A helical minibinder for centrin-3

The binder covers a surface that spans both lobes of centrin-3, a calcium-binding protein of the EF-hand family. The C-terminal lobe offers a hydrophobic groove with acidic residues along its rim, and the N-terminal lobe a patch of mixed nonpolar and charged side chains. No binding has been measured here: every structure and every outcome is a computed prediction.

Target sequence: MSLALRSDLVVDKTKRKKRRELTEEQKQEIKDAFELFDTDKDEAIDYHELKVAMRALGFDVKKADVLKILKDYDREATGKITFEDFNEVVTDWILERDPHEEILKAFKLFDDDDSGKISLRNLRRVARELGENMSDEELRAMIEEFDKDDGDGEINQEEFIAIMTGDI

Starting binder: DAERARLRFIFAAYRMYEEYARALAELYREREEEDGDDDDAEDAVEELEAIAEFFSNRARRSLRRALRENPDDEDLRRLARRYLRRLR

A model of the two together, with the target as the first chain:
Amino acid sequence: MSLALRSDLVVDKTKRKKRRELTEEQKQEIKDAFELFDTDKDEAIDYHELKVAMRALGFDVKKADVLKILKDYDREATGKITFEDFNEVVTDWILERDPHEEILKAFKLFDDDDSGKISLRNLRRVARELGENMSDEELRAMIEEFDKDDGDGEINQEEFIAIMTGDI
Amino acid sequence: DAERARLRFIFAAYRMYEEYARALAELYREREEEDGDDDDAEDAVEELEAIAEFFSNRARRSLRRALRENPDDEDLRRLARRYLRRLR
Repeated sequence: MSLALRSDLVVDKTKRKKRRELTEEQKQEIKDAFELFDTDKDEAIDYHELKVAMRALGFDVKKADVLKILKDYDREATGKITFEDFNEVVTDWILERDPHEEILKAFKLFDDDDSGKISLRNLRRVARELGENMSDEELRAMIEEFDKDDGDGEINQEEFIAIMTGDI
Repeated sequence: DAERARLRFIFAAYRMYEEYARALAELYREREEEDGDDDDAEDAVEELEAIAEFFSNRARRSLRRALRENPDDEDLRRLARRYLRRLR
């Protein structure tokens, strides 16, 4: 363990990266979620409202997760969490999540036959379910904009991630 | 352009989340009718409808942003007219 004593130097070299700051859109999203579920308009939400608000923000929270958050932040045992504390905990959850996880969840909404790709047929189904009257030409153009790997007329997961992150 | 296509995929994703939540709420509503006063099903309906409303607002906001950033995009204007008309 004497090598661990040089860990002062190793700790300085840790891969700990600075945390990115939330975008203004993300900050507004948190505010919107809290305000939508703060039905009493008292700037505090209870267990049920907290559960729904976090699920709306895309977190698959379980009962235990929500109860732990309340236990950690509801020091006065009011049964509620304030916006300030909600904002802090949700910010931590957003910064800790894998941004690709949400994108892949969205991918599954399009790829309903689990082919691993978004096809013209998948887009046609999505347009129909959303009540959008998009021509096949318009739908094909959306695919062709991003189908750069093999030109098979479909969007794979890697291409979809690039679309949703803007890394194109 | 790729940015416009990206915004259209984002809008579609929010709309799919909204429609999925509404469809699931309807399934729970049908379960409630079969079981009478099923408090769990009633709570699930309320939750899912609130979630759907949140995503509807997100879809509307993303569409307005897309139009603001792409004012000459006729396809986006056509989409906006259809979506907003339905929500009258």

The binder has three helices. Helix 1 lies in the groove, with F9 among the target's F110, L123, M142, F146, I155, F160 and I163. Helix 2 rests on the N-terminal lobe, with F54 against the target's A33, L36 and A56, while helix 3 reaches the rim at E132. Each round makes one or two replacements in the template, the best design so far, and is judged against it.

1. R82→I is expected to weaken binding. In the template, this helix 3 arginine forms a salt bridge with the target's E132, whereas isoleucine finds no lasting partner. The binder shifts, its R86 also loses a salt bridge to E132, and its F9 and M16 give up contacts in the groove. The charge pairing at the rim may therefore help to seat the whole binder. The starting design remains the template.

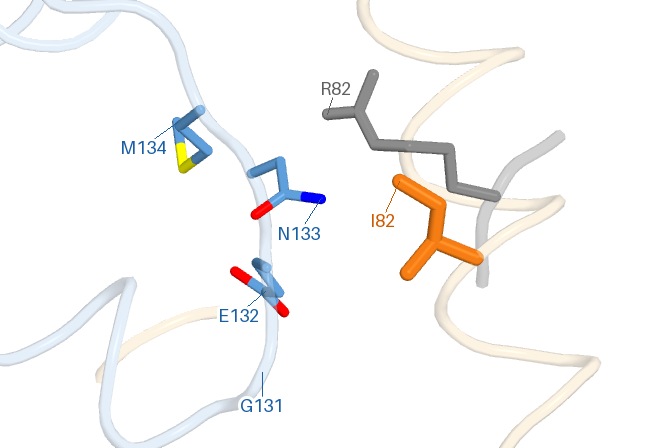
R82→I beside the target's E132, N133 and M134, with the old side chain in gray, the new one in orange and target residues in blue. The close-ups each come from a single predicted structure, whose polar contacts are dashed; only those that persist from model to model count as bonds in the text.

2. The predicted effect of E47→N and R61→P together is negative. Both lie in helix 2, where E47 touches the target's V52 and R61 pairs with its D32. The variant cannot be placed on the target reliably, so its contacts are unknown. Proline removes the charge and tends to break a helix, which makes it a suspect, but the two replacements cannot be judged separately. Neither is kept.

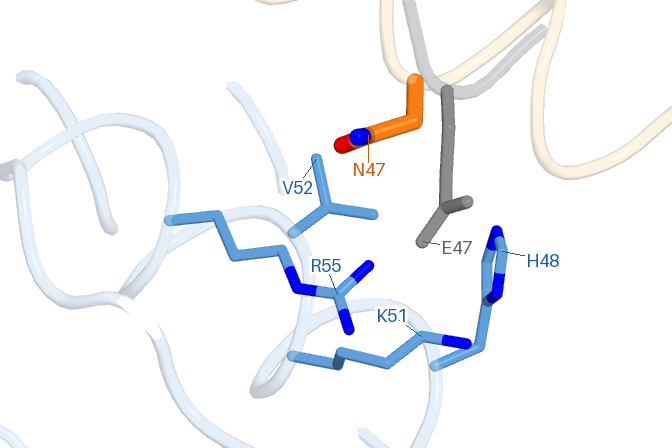
E47→N near the target's K51, V52 and R55, with the variant laid onto the earlier design's pose.

3. For the A13→R variant, the computed strength of binding grows greatly. The helix 1 alanine only grazes the target's A106, L109 and F110, while arginine lies against A106 and reaches M164. No salt bridge appears, so the benefit may come from its long aliphatic stem covering nonpolar surface, with the charged tip free to stay solvated. The binder's M16 also gains the target's F110, and helix 2 adds contacts with L36 and Q28. This variant becomes the template.

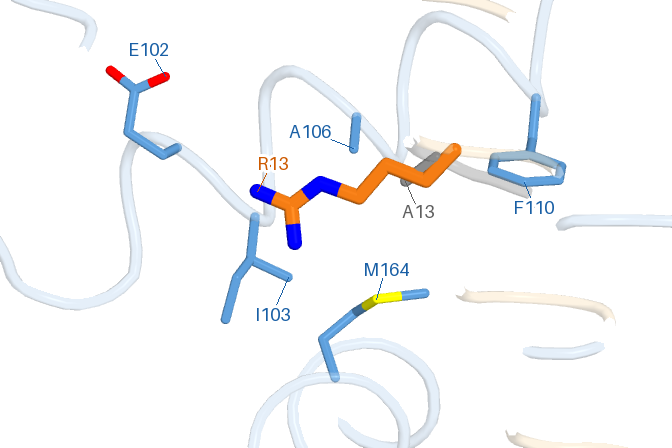
A13→R with the target's E102, A106, F110 and M164.

4. A2→N with R13→F brings a large predicted loss in complex formation. In the template, A2 hydrogen-bonds to the target's E145 through the backbone, and R13 lies on A106 and M164. No trustworthy arrangement emerges for the variant. A rigid ring may fit poorly where a flexible arginine lies, but asparagine could share the blame. Both replacements are dropped.

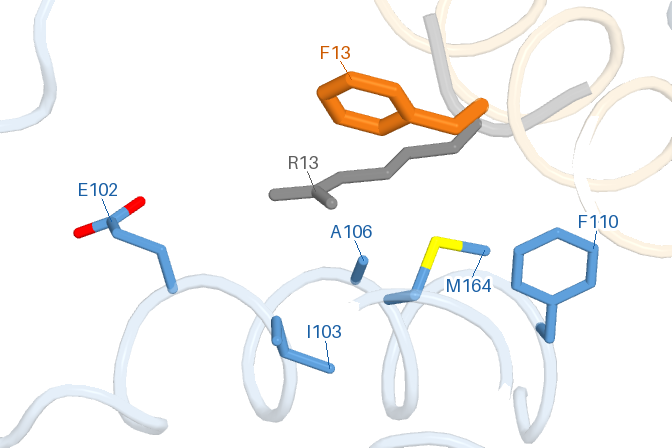
R13→F near the target's A106, F110 and M164, with the variant superposed on the earlier design's pose.

5. M16→V leaves the binder holding the target far less tightly in the model. Methionine extends from helix 1 to the target's L109, F110, V126 and L130; valine keeps only L109 and L130. The hydrogen bond from the binder's Y83 to E132 also goes. Valine is short, branched close to the backbone and less suited to a helix, so nonpolar character alone seems insufficient here. Methionine stays.

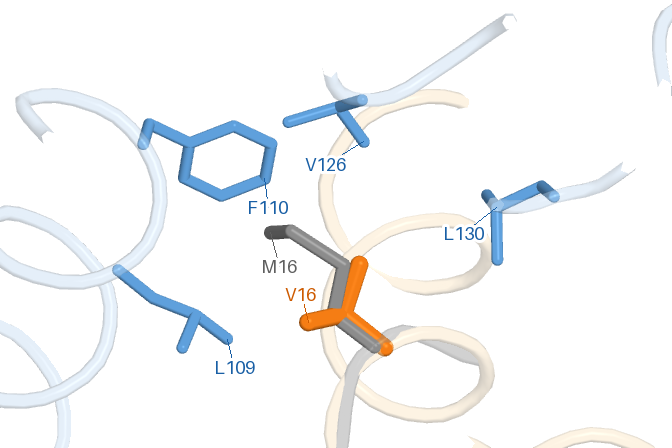
M16→V among the target's L109, F110, V126 and L130.

6. R8→Y with F9→W is expected to leave binding about the same. Tyrosine preserves the arginine's contacts with the target's M134 and M142 but cannot form its salt bridge to E138. Tryptophan retains the phenylalanine's pocket contacts, adds I118 and F160, and hydrogen-bonds to the backbone of M142. A loss and a gain may be cancelling, although this round alone cannot show it. The template is unchanged.

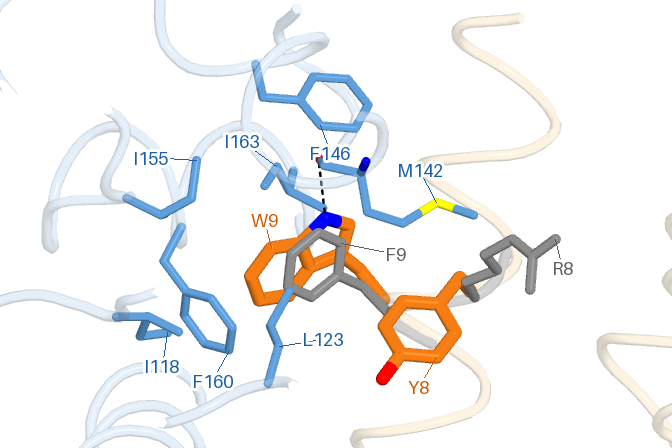
F9→W and R8→Y, with the target's I118, L123, M142, F146 and F160.

7. The computed effect of Y17→K is roughly neutral. The helix 1 tyrosine touches the target's A106 and L109, and lysine keeps L109. The binder's R13 slips off M164, while its R6 gains a salt bridge to D167. An aromatic ring appears dispensable at this edge of the groove, but lysine offers no advantage and is not adopted.

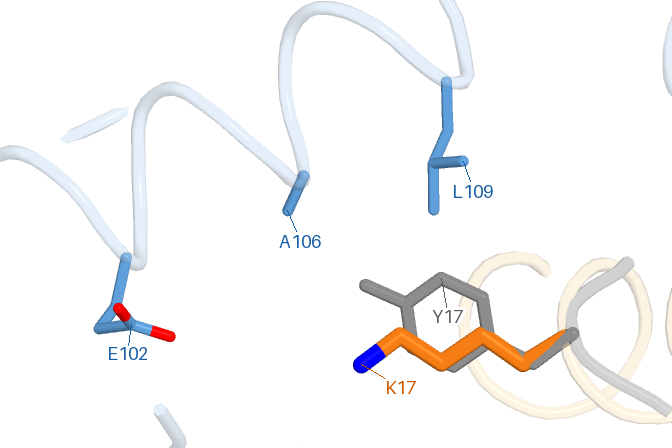
Y17→K beside the target's E102, A106 and L109.

8. For the R13→L variant, the predicted strength of binding shrinks. Leucine keeps the target's A106 and trades M164 for L9, F110 and I168, and the binder's Y83 loses its hydrogen bond to E132. With so much new nonpolar contact, the loss has no evident explanation at the interface. Arginine's reach, or its positive charge near an acidic target, may matter more than hydrophobicity. It is retained.

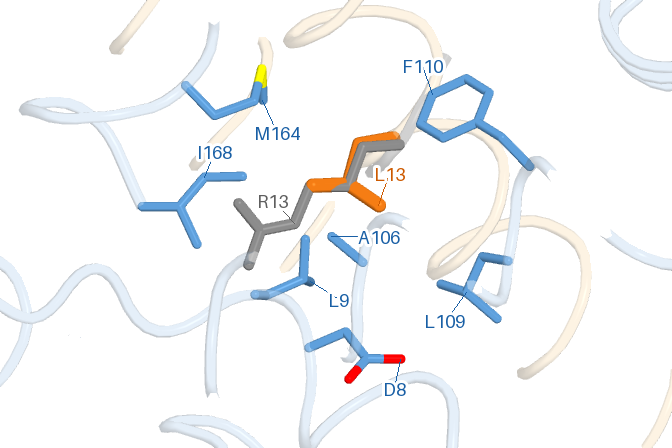
R13→L with the target's L9, A106, F110, M164 and I168.

9. F9→W on its own yields a computed gain in complex formation. The larger ring keeps the old pocket contacts and extends to the target's I118, F160 and M164. It also hydrogen-bonds to the backbone of M142, which phenylalanine's ring, lacking an NH group, cannot do. Fuller occupancy and a satisfied polar group plausibly account for the gain. Round 6 used the same template, so R8→Y appears to have cancelled this benefit there, perhaps by removing the E138 salt bridge. W9 enters the template.

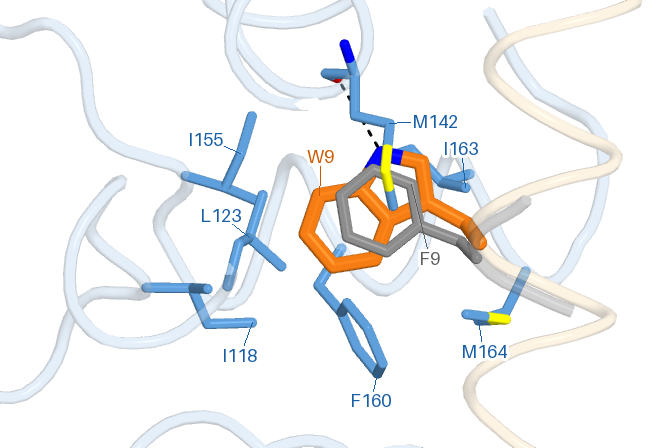
F9→W among the target's I118, L123, M142, F160 and M164.

10. With F54→W, the modelled binder holds the target about as tightly as before. On helix 2, phenylalanine touches the target's D32, A33, L36 and A56. Tryptophan adds E29, L57 and a hydrogen bond to the backbone of A56, but the binder's I51 loses R55 and A56. The bigger ring seems to gain ground at a neighbour's expense, so the exchange that helps in the groove brings no net benefit here. F54 stays.

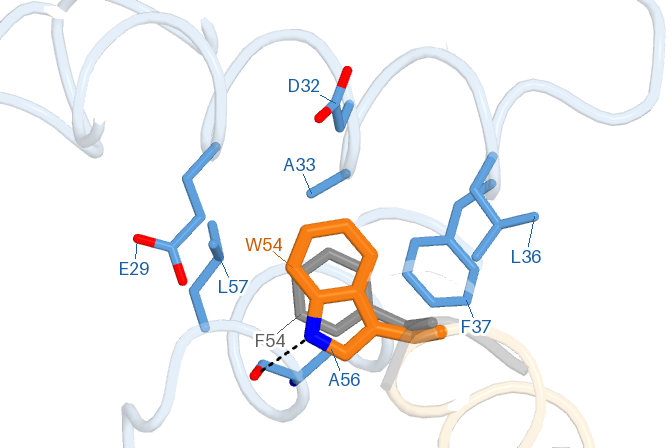
F54→W against the target's E29, D32, A33, L36, A56 and L57.

11. A2→R with A12→L is expected to strengthen binding. Both sit in helix 1. A2 now has only a marginal hold on the target, whereas arginine hydrogen-bonds to the backbone of E145 and lies against F146 and I168, despite the nearby positive charge of K148. A12 touches only the target's F110, and leucine adds M134 and M142, apparently filling spare nonpolar space. The binder's R6 also gains a salt bridge to E25. Neither replacement is tested alone, so the credit belongs to the pair, and both join the template.

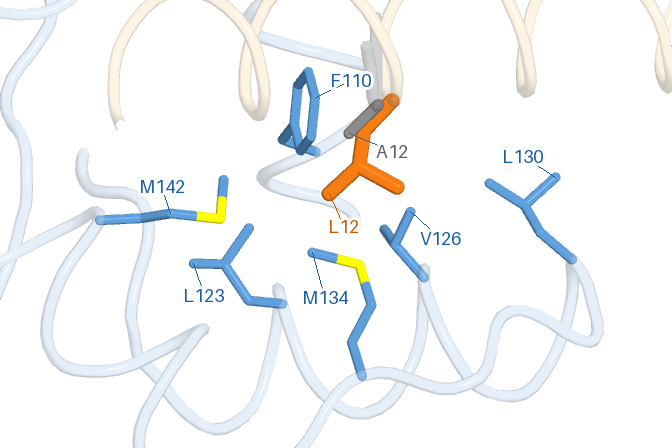
A12→L among the target's F110, V126, M134 and M142.

12. The modelled effect of Y20→W with L24→P is negative. Neither helix 1 position touches the target consistently, before or after. Contacts nevertheless rearrange farther along the helix, where A5 loses the target's F146 and R6 loses E25 and I163. An indirect cause is likely, such as proline distorting the helix that carries the groove-binding residues. The pair is discarded.

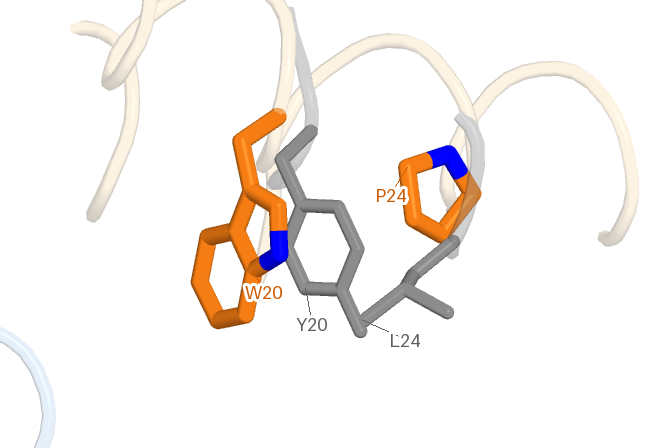
Y20→W and L24→P, with no target residue close enough to be drawn.

13. For the M16→E variant, the computed strength of binding falls. Glutamate still reaches the target's L109, V126 and L130, though not F110. It has nearly the length of methionine, but puts a carboxylate among nonpolar side chains, where shedding water is probably costly. Together with round 5, this suggests that the site needs both reach and hydrophobicity. M16 is kept.

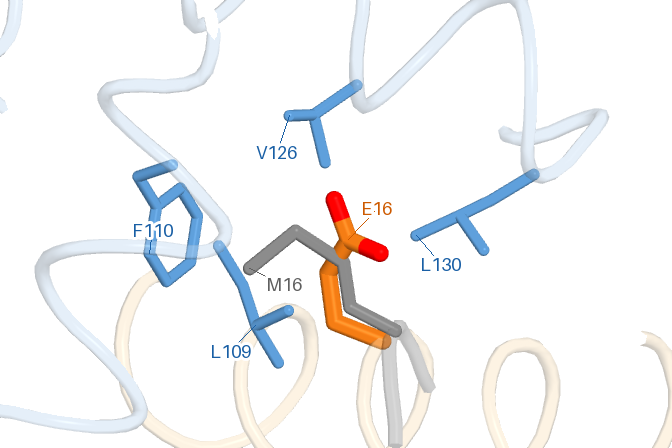
M16→E with the target's L109, F110, V126 and L130.

14. S62→E makes little predicted difference to complex formation. Neither serine nor glutamate at this helix 2 position has a persistent partner on the target. Some helix 1 contacts come and go, without net effect. The position appears to lie outside the interface, and the template keeps its serine.

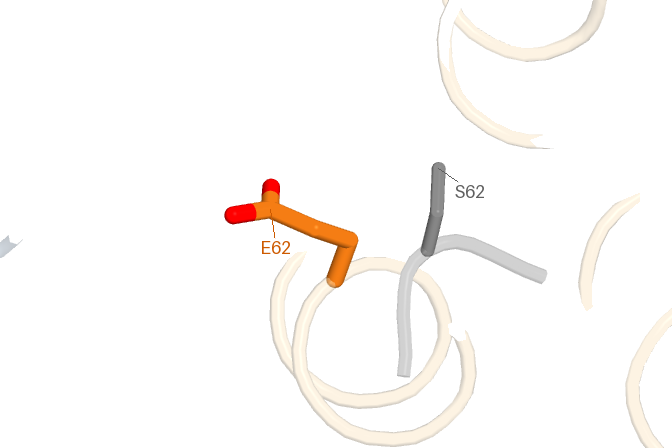
S62→E, with no target residue within drawing range.

15. I51→M leaves the binder about as tightly bound in the prediction. The helix 2 isoleucine touches the target's V52, R55 and A56. Methionine lets go of V52, while the binder's F55 picks up A56. This patch seems to accept either nonpolar shape, and the template stands.

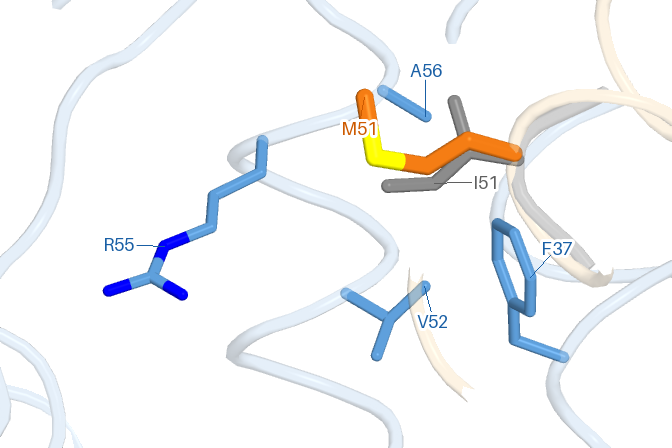
I51→M beside the target's V52, R55 and A56.

16. Y20→W alone is expected to leave binding essentially unchanged. Neither ring makes lasting contact with the target. This points to L24→P as the likely source of the loss in round 12, consistent with proline's inability to donate a helical backbone hydrogen bond. Tryptophan is not carried forward.

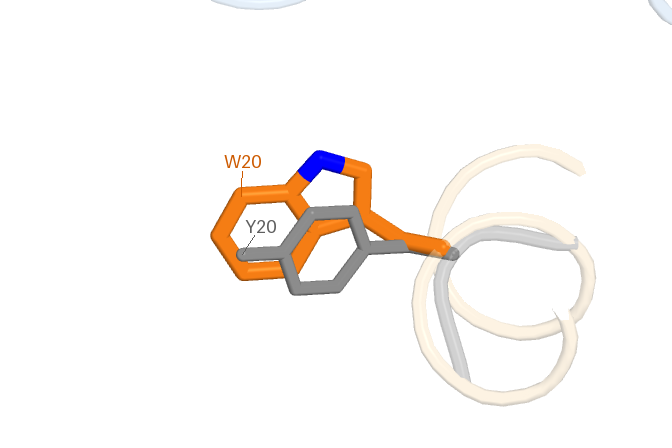
Y20→W, with no target residue near enough to show.

The best design is the template from round 11, which carries A2→R, F9→W, A12→L and A13→R. It is predicted to bind far better than the starting design, with a confidently modelled interface.

Final binder: DRERARLRWIFLRYRMYEEYARALAELYREREEEDGDDDDAEDAVEELEAIAEFFSNRARRSLRRALRENPDDEDLRRLARRYLRRLR

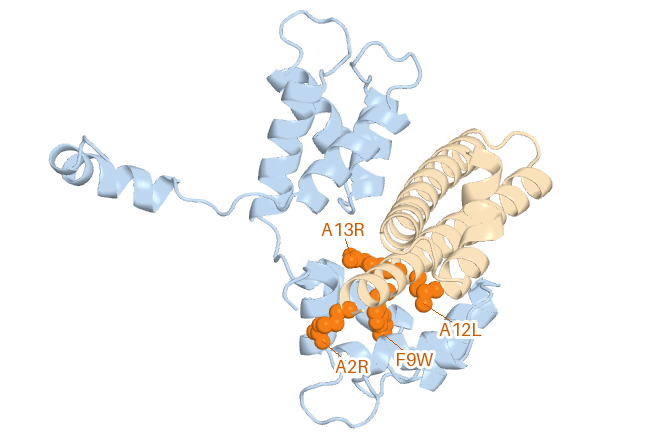
The final complex, with the target in pale blue, the binder in pale orange and the side chains that differ from the start as orange spheres.

The predictions favor a binder whose first helix fills the target's C-terminal groove. Binder position 9 prefers tryptophan, which occupies the hydrophobic pocket and hydrogen-bonds to the backbone of the target's M142. Position 16 wants a long nonpolar side chain such as methionine, and position 13 does better with arginine than with alanine or leucine. Leucine at 12 and arginine at 2 are favored as a pair. At the acidic rim, the predictions support keeping the binder's R8 and R82 opposite the target's E138 and E132.

On the N-terminal lobe, helix 2 contributes a nonpolar side chain at 51 and an aromatic one at 54, with no computed gain from the alternatives tried. Binder positions 17, 20 and 62 also tolerate their replacements. The changes to avoid are shortening or charging the side chain at 16, removing the arginines that pair with the rim and, most likely, placing proline within a helix, even away from the target.